Designing an antibody against an ATP-cone domain-containing protein

Target, an ATP-cone domain-containing protein: MPKTVIKKDGRKEPFIKEKIVVSAVKSGASVEVARDIAEKIEEHPKDEIKTLWIRKQVSDELKLHNPDWLKRWYSYDKNVKRLHKYGY

Starting antibody Fv, with heavy (H:) and light (L:) chains each numbered sequentially: VH: QVQLQQSGAELVRPGTSVKVSCKASGYDFYYNDMEWIKQRPGQGLEWIGVILPYEDFTNYNEKFRVKATLTADKSSSTAYMQLSSLTSDDSAVYFCARWRDRYWGQGTLVTVSA VL: DIVMTQAAPSVPVTPGESVSISCRSSKSLEKEKGTNRLFWFLQRPGQSPQVLIYRASNRASGVPDRFSGSGSGTAFTLRISRVEAEDVGVYYCMQSLEQPYTFGSGTRLEIK

Here is the predicted structure of the unmutated complex.
């Protein structure tokens, strides 16, 4: 079960599933769907996971539900996460 | 469409090894977990383990840690399970699955007979 | 390992009626605040198992609303209303709280 996230530059931070929930909701998902996505990722058996892998999982799940959510997620990822407030 | 195509039935002798394949298509094989499940006749389901081809991560049910070896080949999008030192208790149907997403292989029957 | 118990090996039902299938765990499956790590599967004759219910009460995509899951902690129930012939098969519960994931022994639904 994830406890640590490894960033692209090698820094480590705690795994906080709520960052995934917020990112999914801001992309258009309902709270219920966003929670389902975050909990699926949380069930992964590996203790240390990479940001790239998390982002791939989130984007794939959003695409399966609604391709428009994926497009909004990319916009959010590009523009909002540069402020270091939300998600991964 | 997502498909998981498993190799055909195996009839093998005790003490030998067998390797079951699971060819994936229709999704990104490298970044997604593949899980293996055993079903013996008249008995329920047993989770064997998981492989994530990304970084070659594996985790096993301790019951199967010595019996089963999970591997993956990215270039062919194929997961493998090798069963070693076969006994009659290994006679079963074996599934590869992304079961949370409702994608299952068709199952591979392994029969261990003297 | 968490032991999953399905006490009834089979349950007979008349088409159109409702049936409940029970599952118990040796340990609470509640991870946090009402989240229970419990799946229900159906395996129809000659087919691979398929998820019906995840996290105790959420229907998987494409599953009819006559299937419902309930319960929490160590006791769970799958309810099937207006049973149809296509519902025949073996129903398994599985815990996903911790690896190794473990299944109940299964409950066969049989038409009377």
């Amino acid at each position: 079960m994830p406890k640590t996230v490894i960033k692209k530059d090698g820094r480590k931070e705690p795994f906080i599933k709520e960052k995934i929930v917020v990112s999914a909701v801001k992309s258009g998902a309902s709270v219920e769907v966003a929670r389902d996505i975050a909990e699926k990722i949380e069930e992964h058996p590996k203790d240390e996971i990479k940001t790239l892998w998390i982002r791939k999982q989130v984007s794939d799940e959003l695409k399966l539900h609604n391709p428009d959510w994926l497009k909004r997620w990319y916009s959010y990822d590009k523009n909002v996460k540069r402020l270091h407030k939300y998600g991964y | 469409q997502v498909q998981l195509q498993q190799s055909g039935a195996e009839l093998v002798r005790p003490g030998t090894s067998v390797k079951v394949s699971c060819k994936a298509s229709g999704y990104d094989f490298y970044y997604n977990d593949m899980e293996w499940i055993k079903q013996r006749p008249g008995q329920g389901l047993e989770w064997i383990g998981v492989i994530l081809p990304y970084e070659d991560f594996t985790n096993y049910n301790e019951k199967f840690r010595v019996k089963a070896t999970l591997t993956a080949d990215k270039s062919s999008s194929t997961a493998y399970m090798q069963l070693s030192s076969l006994t009659s208790d290994d006679s079963a149907v074996y599934f590869c699955a992304r079961w949370r997403d409702r994608y299952w292989g068709q199952g591979t029957l392994v029969t261990v007979s003297a | 390992d968490i032991v999953m118990t399905q006490a009834a090996p089979s349950v007979p039902v008349t088409p159109g009626e409702s049936v409940s299938i029970s599952c118990r765990s040796s340990k609470s499956l509640e991870k946090e605040k009402g989240t229970n790590r419990l799946f229900w599967f159906l395996q129809r004759p000659g087919q691979s198992p398929q998820v019906l219910i995840y996290r105790a009460s959420n229907r998987a995509s494409g599953v009819p609303d006559r299937f419902s899951g309930s319960g929490s902690g160590t006791a769970f129930t799958l309810r099937i209303s207006r049973v149809e012939a296509e519902d025949v098969g073996v129903y398994y519960c599985m815990q996903s709280l911790e690896q190794p994931y473990t299944f109940g022994s299964g409950t066969r639904l049989e038409i009377k």

All structures and changes in binding here are computed predictions, not measurements.

Is the H:Y31E + H:E55L + H:F57L candidate an improvement over its parent, the starting design?

Prediction: No, a large step backward. No reliable pose emerges. In the parent, H:Tyr31 lies against target Lys56 and makes backbone hydrogen bonds to Trp53 and Gln57, H:Glu55 forms salt bridges with Lys46 and Lys50, and H:Phe57 covers Pro45 and Lys46. Removing aromatic surface and charge pairing together probably costs too much.

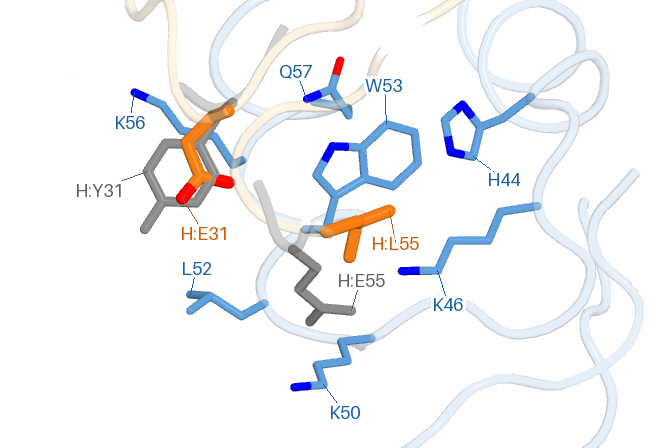
H:Y31E and H:E55L laid onto the parent's pose near target Lys46, Lys50 and Lys56, with old side chains gray, new ones orange and target residues blue. Throughout, dashed lines are the polar contacts of just the one model drawn; the text follows the consensus of the predictions, so the two can differ.

Would H:D28E + H:Y31F be a gain or a loss for binding?

Prediction: A large loss. Both parent residues touch target Lys56, H:Asp28 through a salt bridge. Glutamate keeps the charge but reaches farther, while phenylalanine drops only a hydroxyl. The model cannot place this candidate confidently, so contacts do not explain the result.

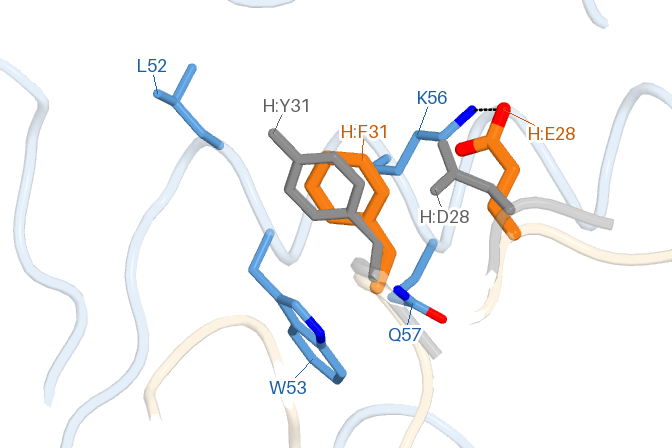
H:D28E and H:Y31F beside target Trp53, Lys56 and Gln57.

What happens to binding with H:L52A?

Prediction: It likely goes up. In CDR-H2, leucine presses against target His44, whereas alanine only grazes it. H:Arg100 gains packing against Glu43, although L:Tyr54 loses its packing on Asp36. The smaller side chain may let neighboring loops settle better. This candidate becomes the parent.

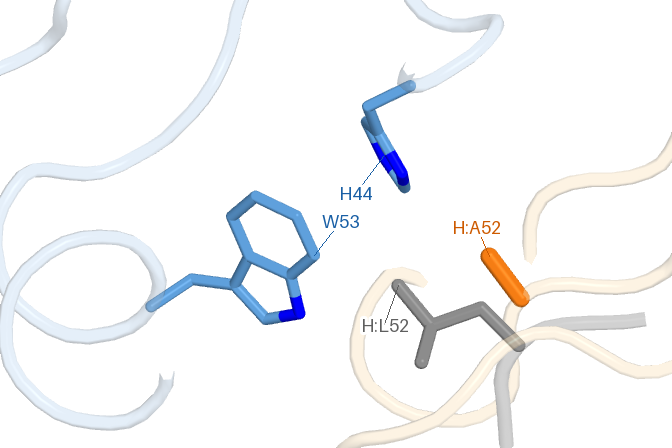
H:L52A near target His44 and Trp53.

How does H:F57Y + L:K31H stack up against the parent?

Prediction: Ahead of it. H:Tyr57 preserves the ring contact with target Pro45 and Lys46. In CDR-L1, lysine only brushes Met1 and Glu42, but histidine rests against both and hydrogen-bonds to Glu42. A compact polar ring may suit this spot, though neither mutation is tested alone. Both carry forward.

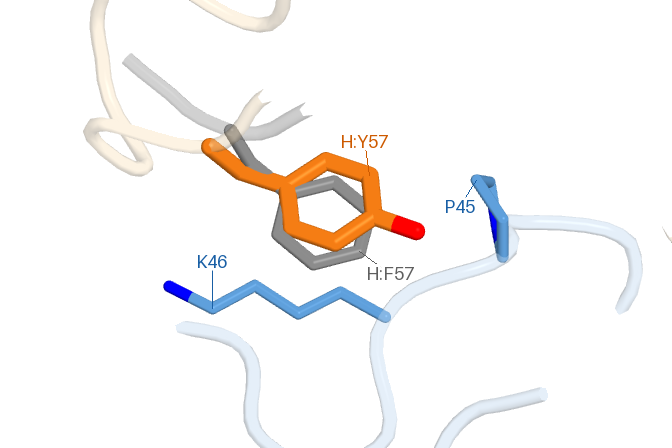
H:F57Y beside target Pro45 and Lys46.

Does H:D33L + H:W99T + L:E32V improve on the parent?

Prediction: No, it is a major setback, with no dependable pose. The mutations remove H:Asp33's hydrogen bond to target His44 and the broad H:Trp99 ring lying against Glu43 and His44. Any relief from removing L:Glu32's charge near Glu42 apparently cannot compensate.

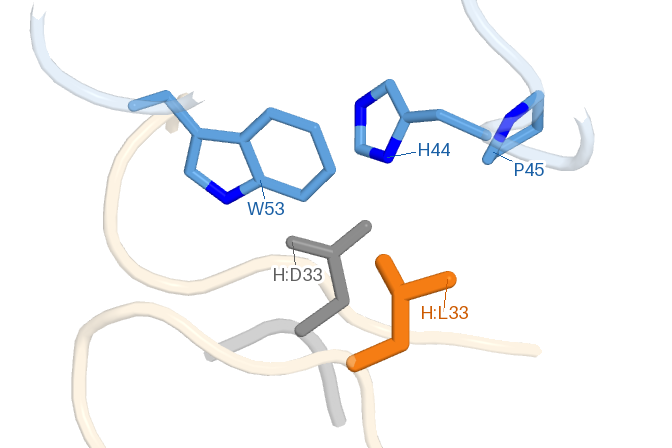
H:D33L near target His44, Pro45 and Trp53.

Would H:Y54W + L:R37F help or hurt binding?

Prediction: It would hurt badly. The pose becomes uncertain. H:Tyr54 fits against target Lys50 and Trp53, where tryptophan may be too bulky. L:Arg37 pairs with Glu42 and touches Glu43, an acidic patch to which phenylalanine offers no countercharge. Either change could be responsible.

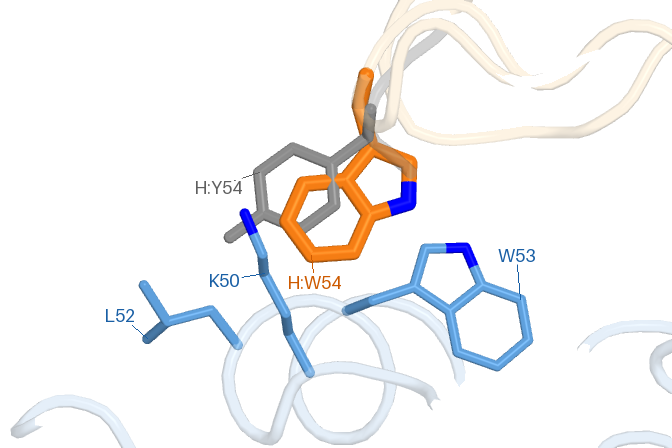
H:Y54W beside target Lys50, Leu52 and Trp53.

Where does binding go with H:Y31L + L:F39R?

Prediction: It likely drops sharply. H:Leu31 keeps contact with target Lys56 and Gln57 but loses both packing and the backbone hydrogen bond to Trp53. L:Arg39 adds a salt bridge to Glu43 where phenylalanine had no stable contact, yet the bridges from H:Asp28 to Lys56 and H:Glu55 to Lys46 disappear. A new charge pair does not guarantee a better interface.

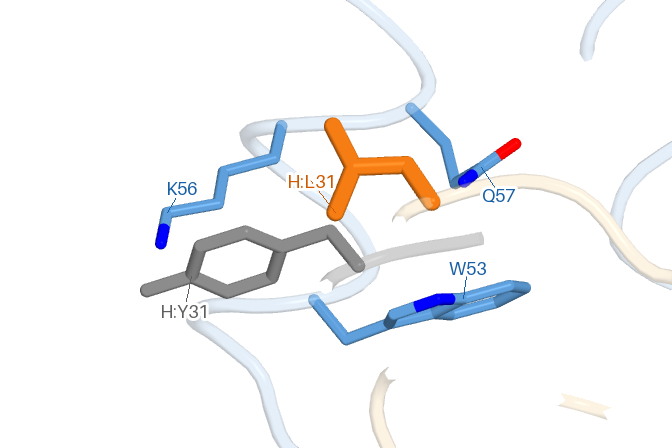
H:Y31L near target Trp53, Lys56 and Gln57.

How does H:Y31T + H:Y57K compare with the parent?

Prediction: Far behind it. No convincing complex is modelled. Threonine is probably too short to span target Trp53 and Lys56 as H:Tyr31 does, and lysine replaces the ring over Pro45 with a positive charge beside Lys46.

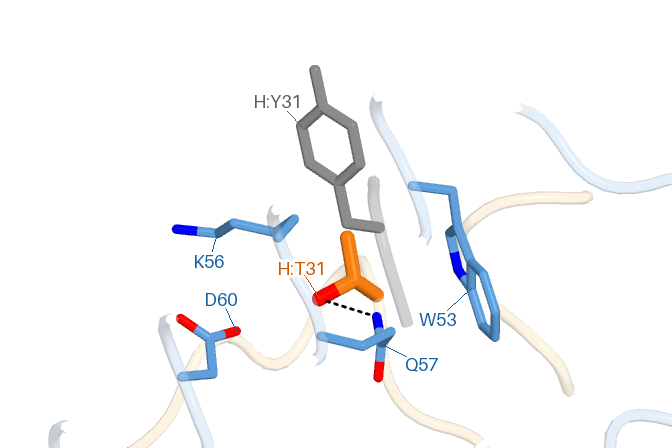
H:Y31T near target Trp53, Lys56, Gln57 and Asp60.

Is H:D28W + L:T35K an improvement over the parent?

Prediction: No, a step backward. H:Trp28 lies against target Lys56 and hydrogen-bonds to Asp60, but gives up aspartate's salt bridge. L:Lys35 pairs with Glu39, which threonine only skims, while approaching the similarly charged Lys17. H:Tyr31 also loses its packing on Trp53, and L:His31 its hydrogen bond to Glu42. The losses seem to outweigh the additions.

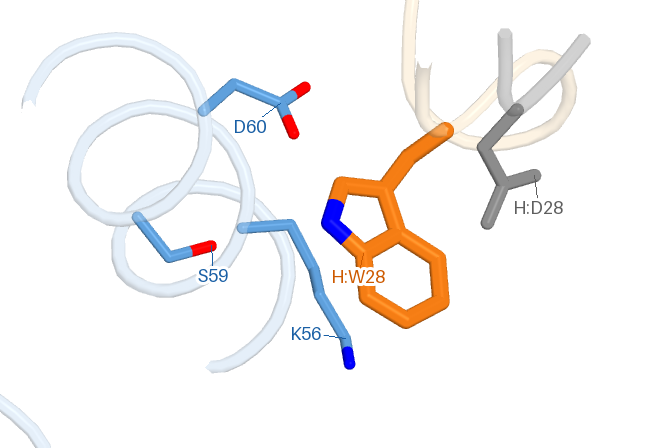
H:D28W beside target Lys56, Ser59 and Asp60.

Would H:Y31F + L:K33P be a gain or a loss?

Prediction: A gain. H:Phe31 retains tyrosine's packing on target Trp53 and Lys56 and its backbone hydrogen bonds, so the hydroxyl looks dispensable. L:33 makes no lasting target contact as either residue. Proline may stiffen that loop, but contacts do not explain the gain. The result casts suspicion on H:D28E in the earlier pairing, though the parent has since changed. Both mutations carry forward.

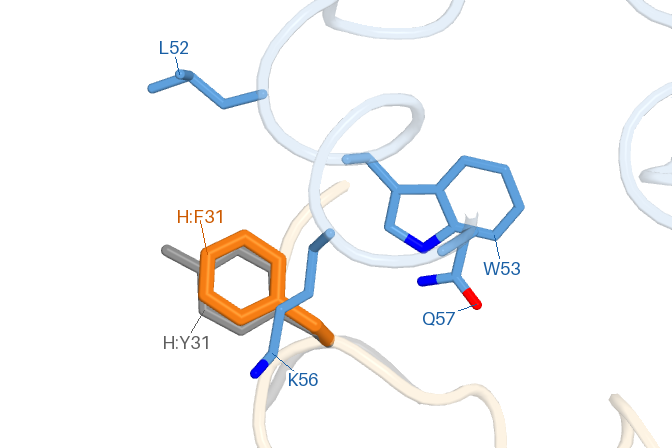
H:Y31F beside target Leu52, Trp53, Lys56 and Gln57.

What happens to binding with H:F31G + L:T35A?

Prediction: It likely falls steeply. Glycine keeps the backbone hydrogen bonds to target Trp53 and Gln57 but has no side chain to cover Trp53 and Lys56. H:Asp33 also loses its bond to His44. Since L:Ala35 gives up only a glancing contact with Glu39, the missing ring is the likelier cause.

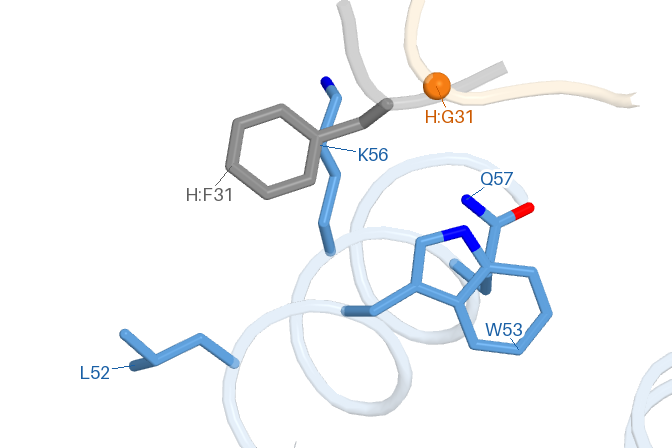
H:F31G near target Trp53, Lys56 and Gln57.

How does H:R100H stack up against the parent?

Prediction: Behind it. In this parent, the CDR-H3 arginine forms salt bridges with target Asp60 and Glu61. The shorter, mostly neutral histidine hydrogen-bonds to Glu43 instead, while neighboring H:Trp99 loses its packing on Glu43 and His44. In these surroundings, that appears to be a poor trade.

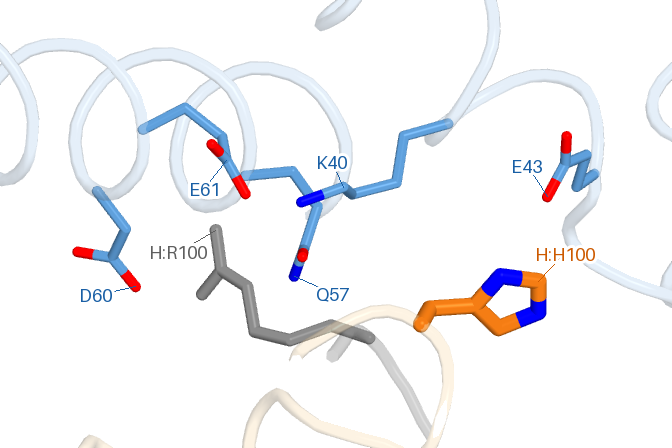
H:R100H among target Lys40, Glu43, Asp60 and Glu61.

Is H:D33P + H:Y54F + H:R100H an improvement over the parent?

Prediction: Yes, an improvement. H:Pro33 trades aspartate's hydrogen bond to target His44 for packing against Pro45, which H:Val50 now also touches. H:Phe54 keeps tyrosine's contacts with Lys50, Leu52 and Trp53. H:His100 again swaps the salt bridges for a bond to Glu43, but now both it and H:Trp99 rest against Lys40. Since histidine alone is unfavorable, the accompanying mutations probably offset its cost or change its fit. All three carry forward.

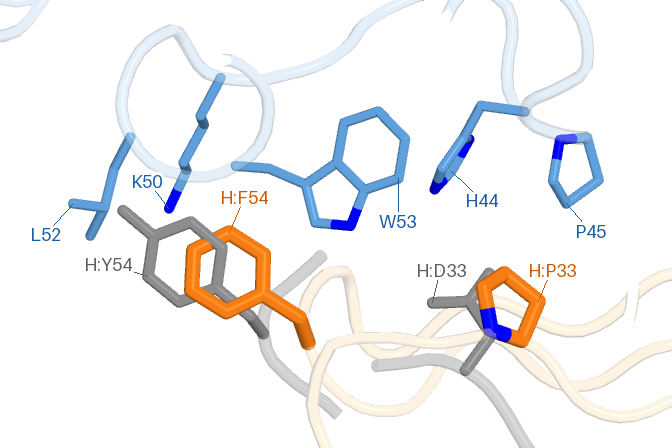
H:D33P and H:Y54F near target His44, Pro45, Lys50, Leu52 and Trp53.

Would L:T35V + L:S96T + L:L97I be a gain or a loss?

Prediction: Neither one. L:Val35 skims target Glu39 just as threonine does, and the CDR-L3 positions make no sustained target contact before or after. These conservative swaps seem too peripheral to matter, and the parent stays.

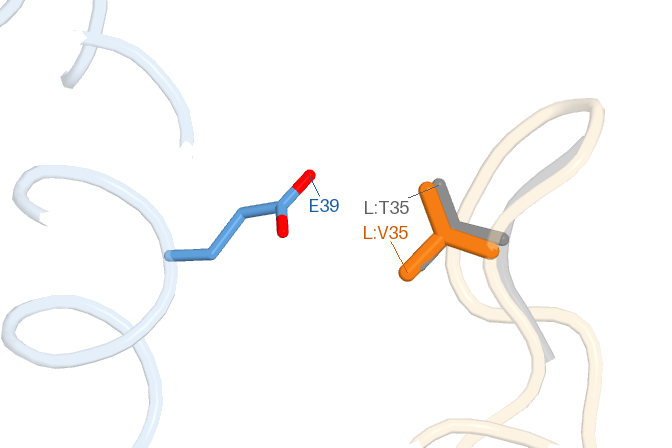
L:T35V beside target Glu39.

What happens to binding with H:Y30I + L:S96T?

Prediction: It likely stays put. Neither position engages the target consistently, with old or new side chain. L:Arg55 loses its salt bridge to Glu39 without an evident overall cost. The parent is retained.

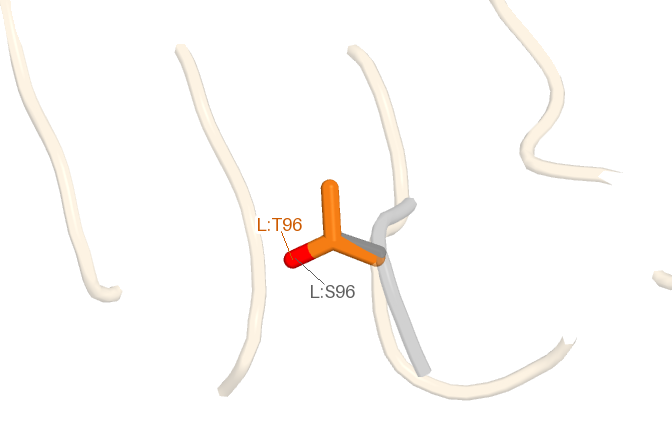
L:S96T, with no target residue close enough to be drawn.

The best design carries H:Y31F + H:D33P + H:L52A + H:Y54F + H:F57Y + H:R100H + L:K31H + L:K33P. It has a confidently modelled interface and is predicted to bind far better than the start.

Final sequence: VH: QVQLQQSGAELVRPGTSVKVSCKASGYDFYFNPMEWIKQRPGQGLEWIGVIAPFEDYTNYNEKFRVKATLTADKSSSTAYMQLSSLTSDDSAVYFCARWHDRYWGQGTLVTVSA VL: DIVMTQAAPSVPVTPGESVSISCRSSKSLEHEPGTNRLFWFLQRPGQSPQVLIYRASNRASGVPDRFSGSGSGTAFTLRISRVEAEDVGVYYCMQSLEQPYTFGSGTRLEIK

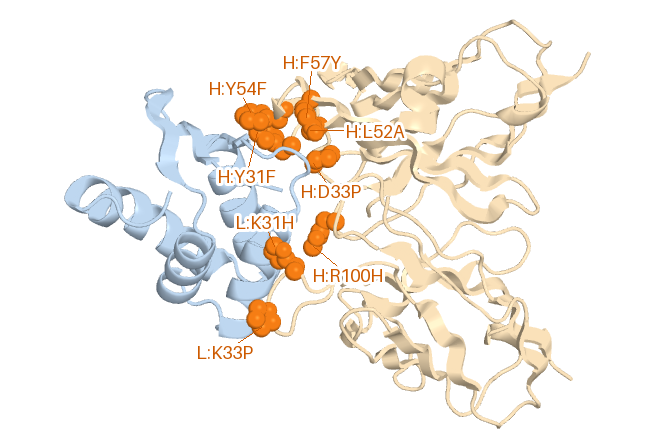
The final complex, with the target pale blue, the binder pale orange and side chains that differ from the start as orange spheres.

For this target, the predictions favor aromatic rings at the heavy-chain contacts: phenylalanine at H:31 against Trp53 and Lys56, phenylalanine at H:54 against Lys50, Leu52 and Trp53, tyrosine at H:57 over Pro45 and Lys46, and tryptophan at H:99 across Lys40, Glu43, His44 and Trp53. Near His44 and Pro45, they favor compact residues, namely alanine at H:52 and proline at H:33, the latter tested only with H:Phe54 and H:His100.

The favored polar pattern keeps H:Asp28 paired with Lys56, H:Glu55 beside His44 and Lys46, L:His31 and L:Arg37 at Glu42, and L:Arg55 facing Asp36, Glu39 and Glu43. Although most evidence comes from combined mutations, it argues against stripping the contacting rings, enlarging H:28 or H:54, introducing H:His100 on its own, or adding salt bridges at the expense of established contacts.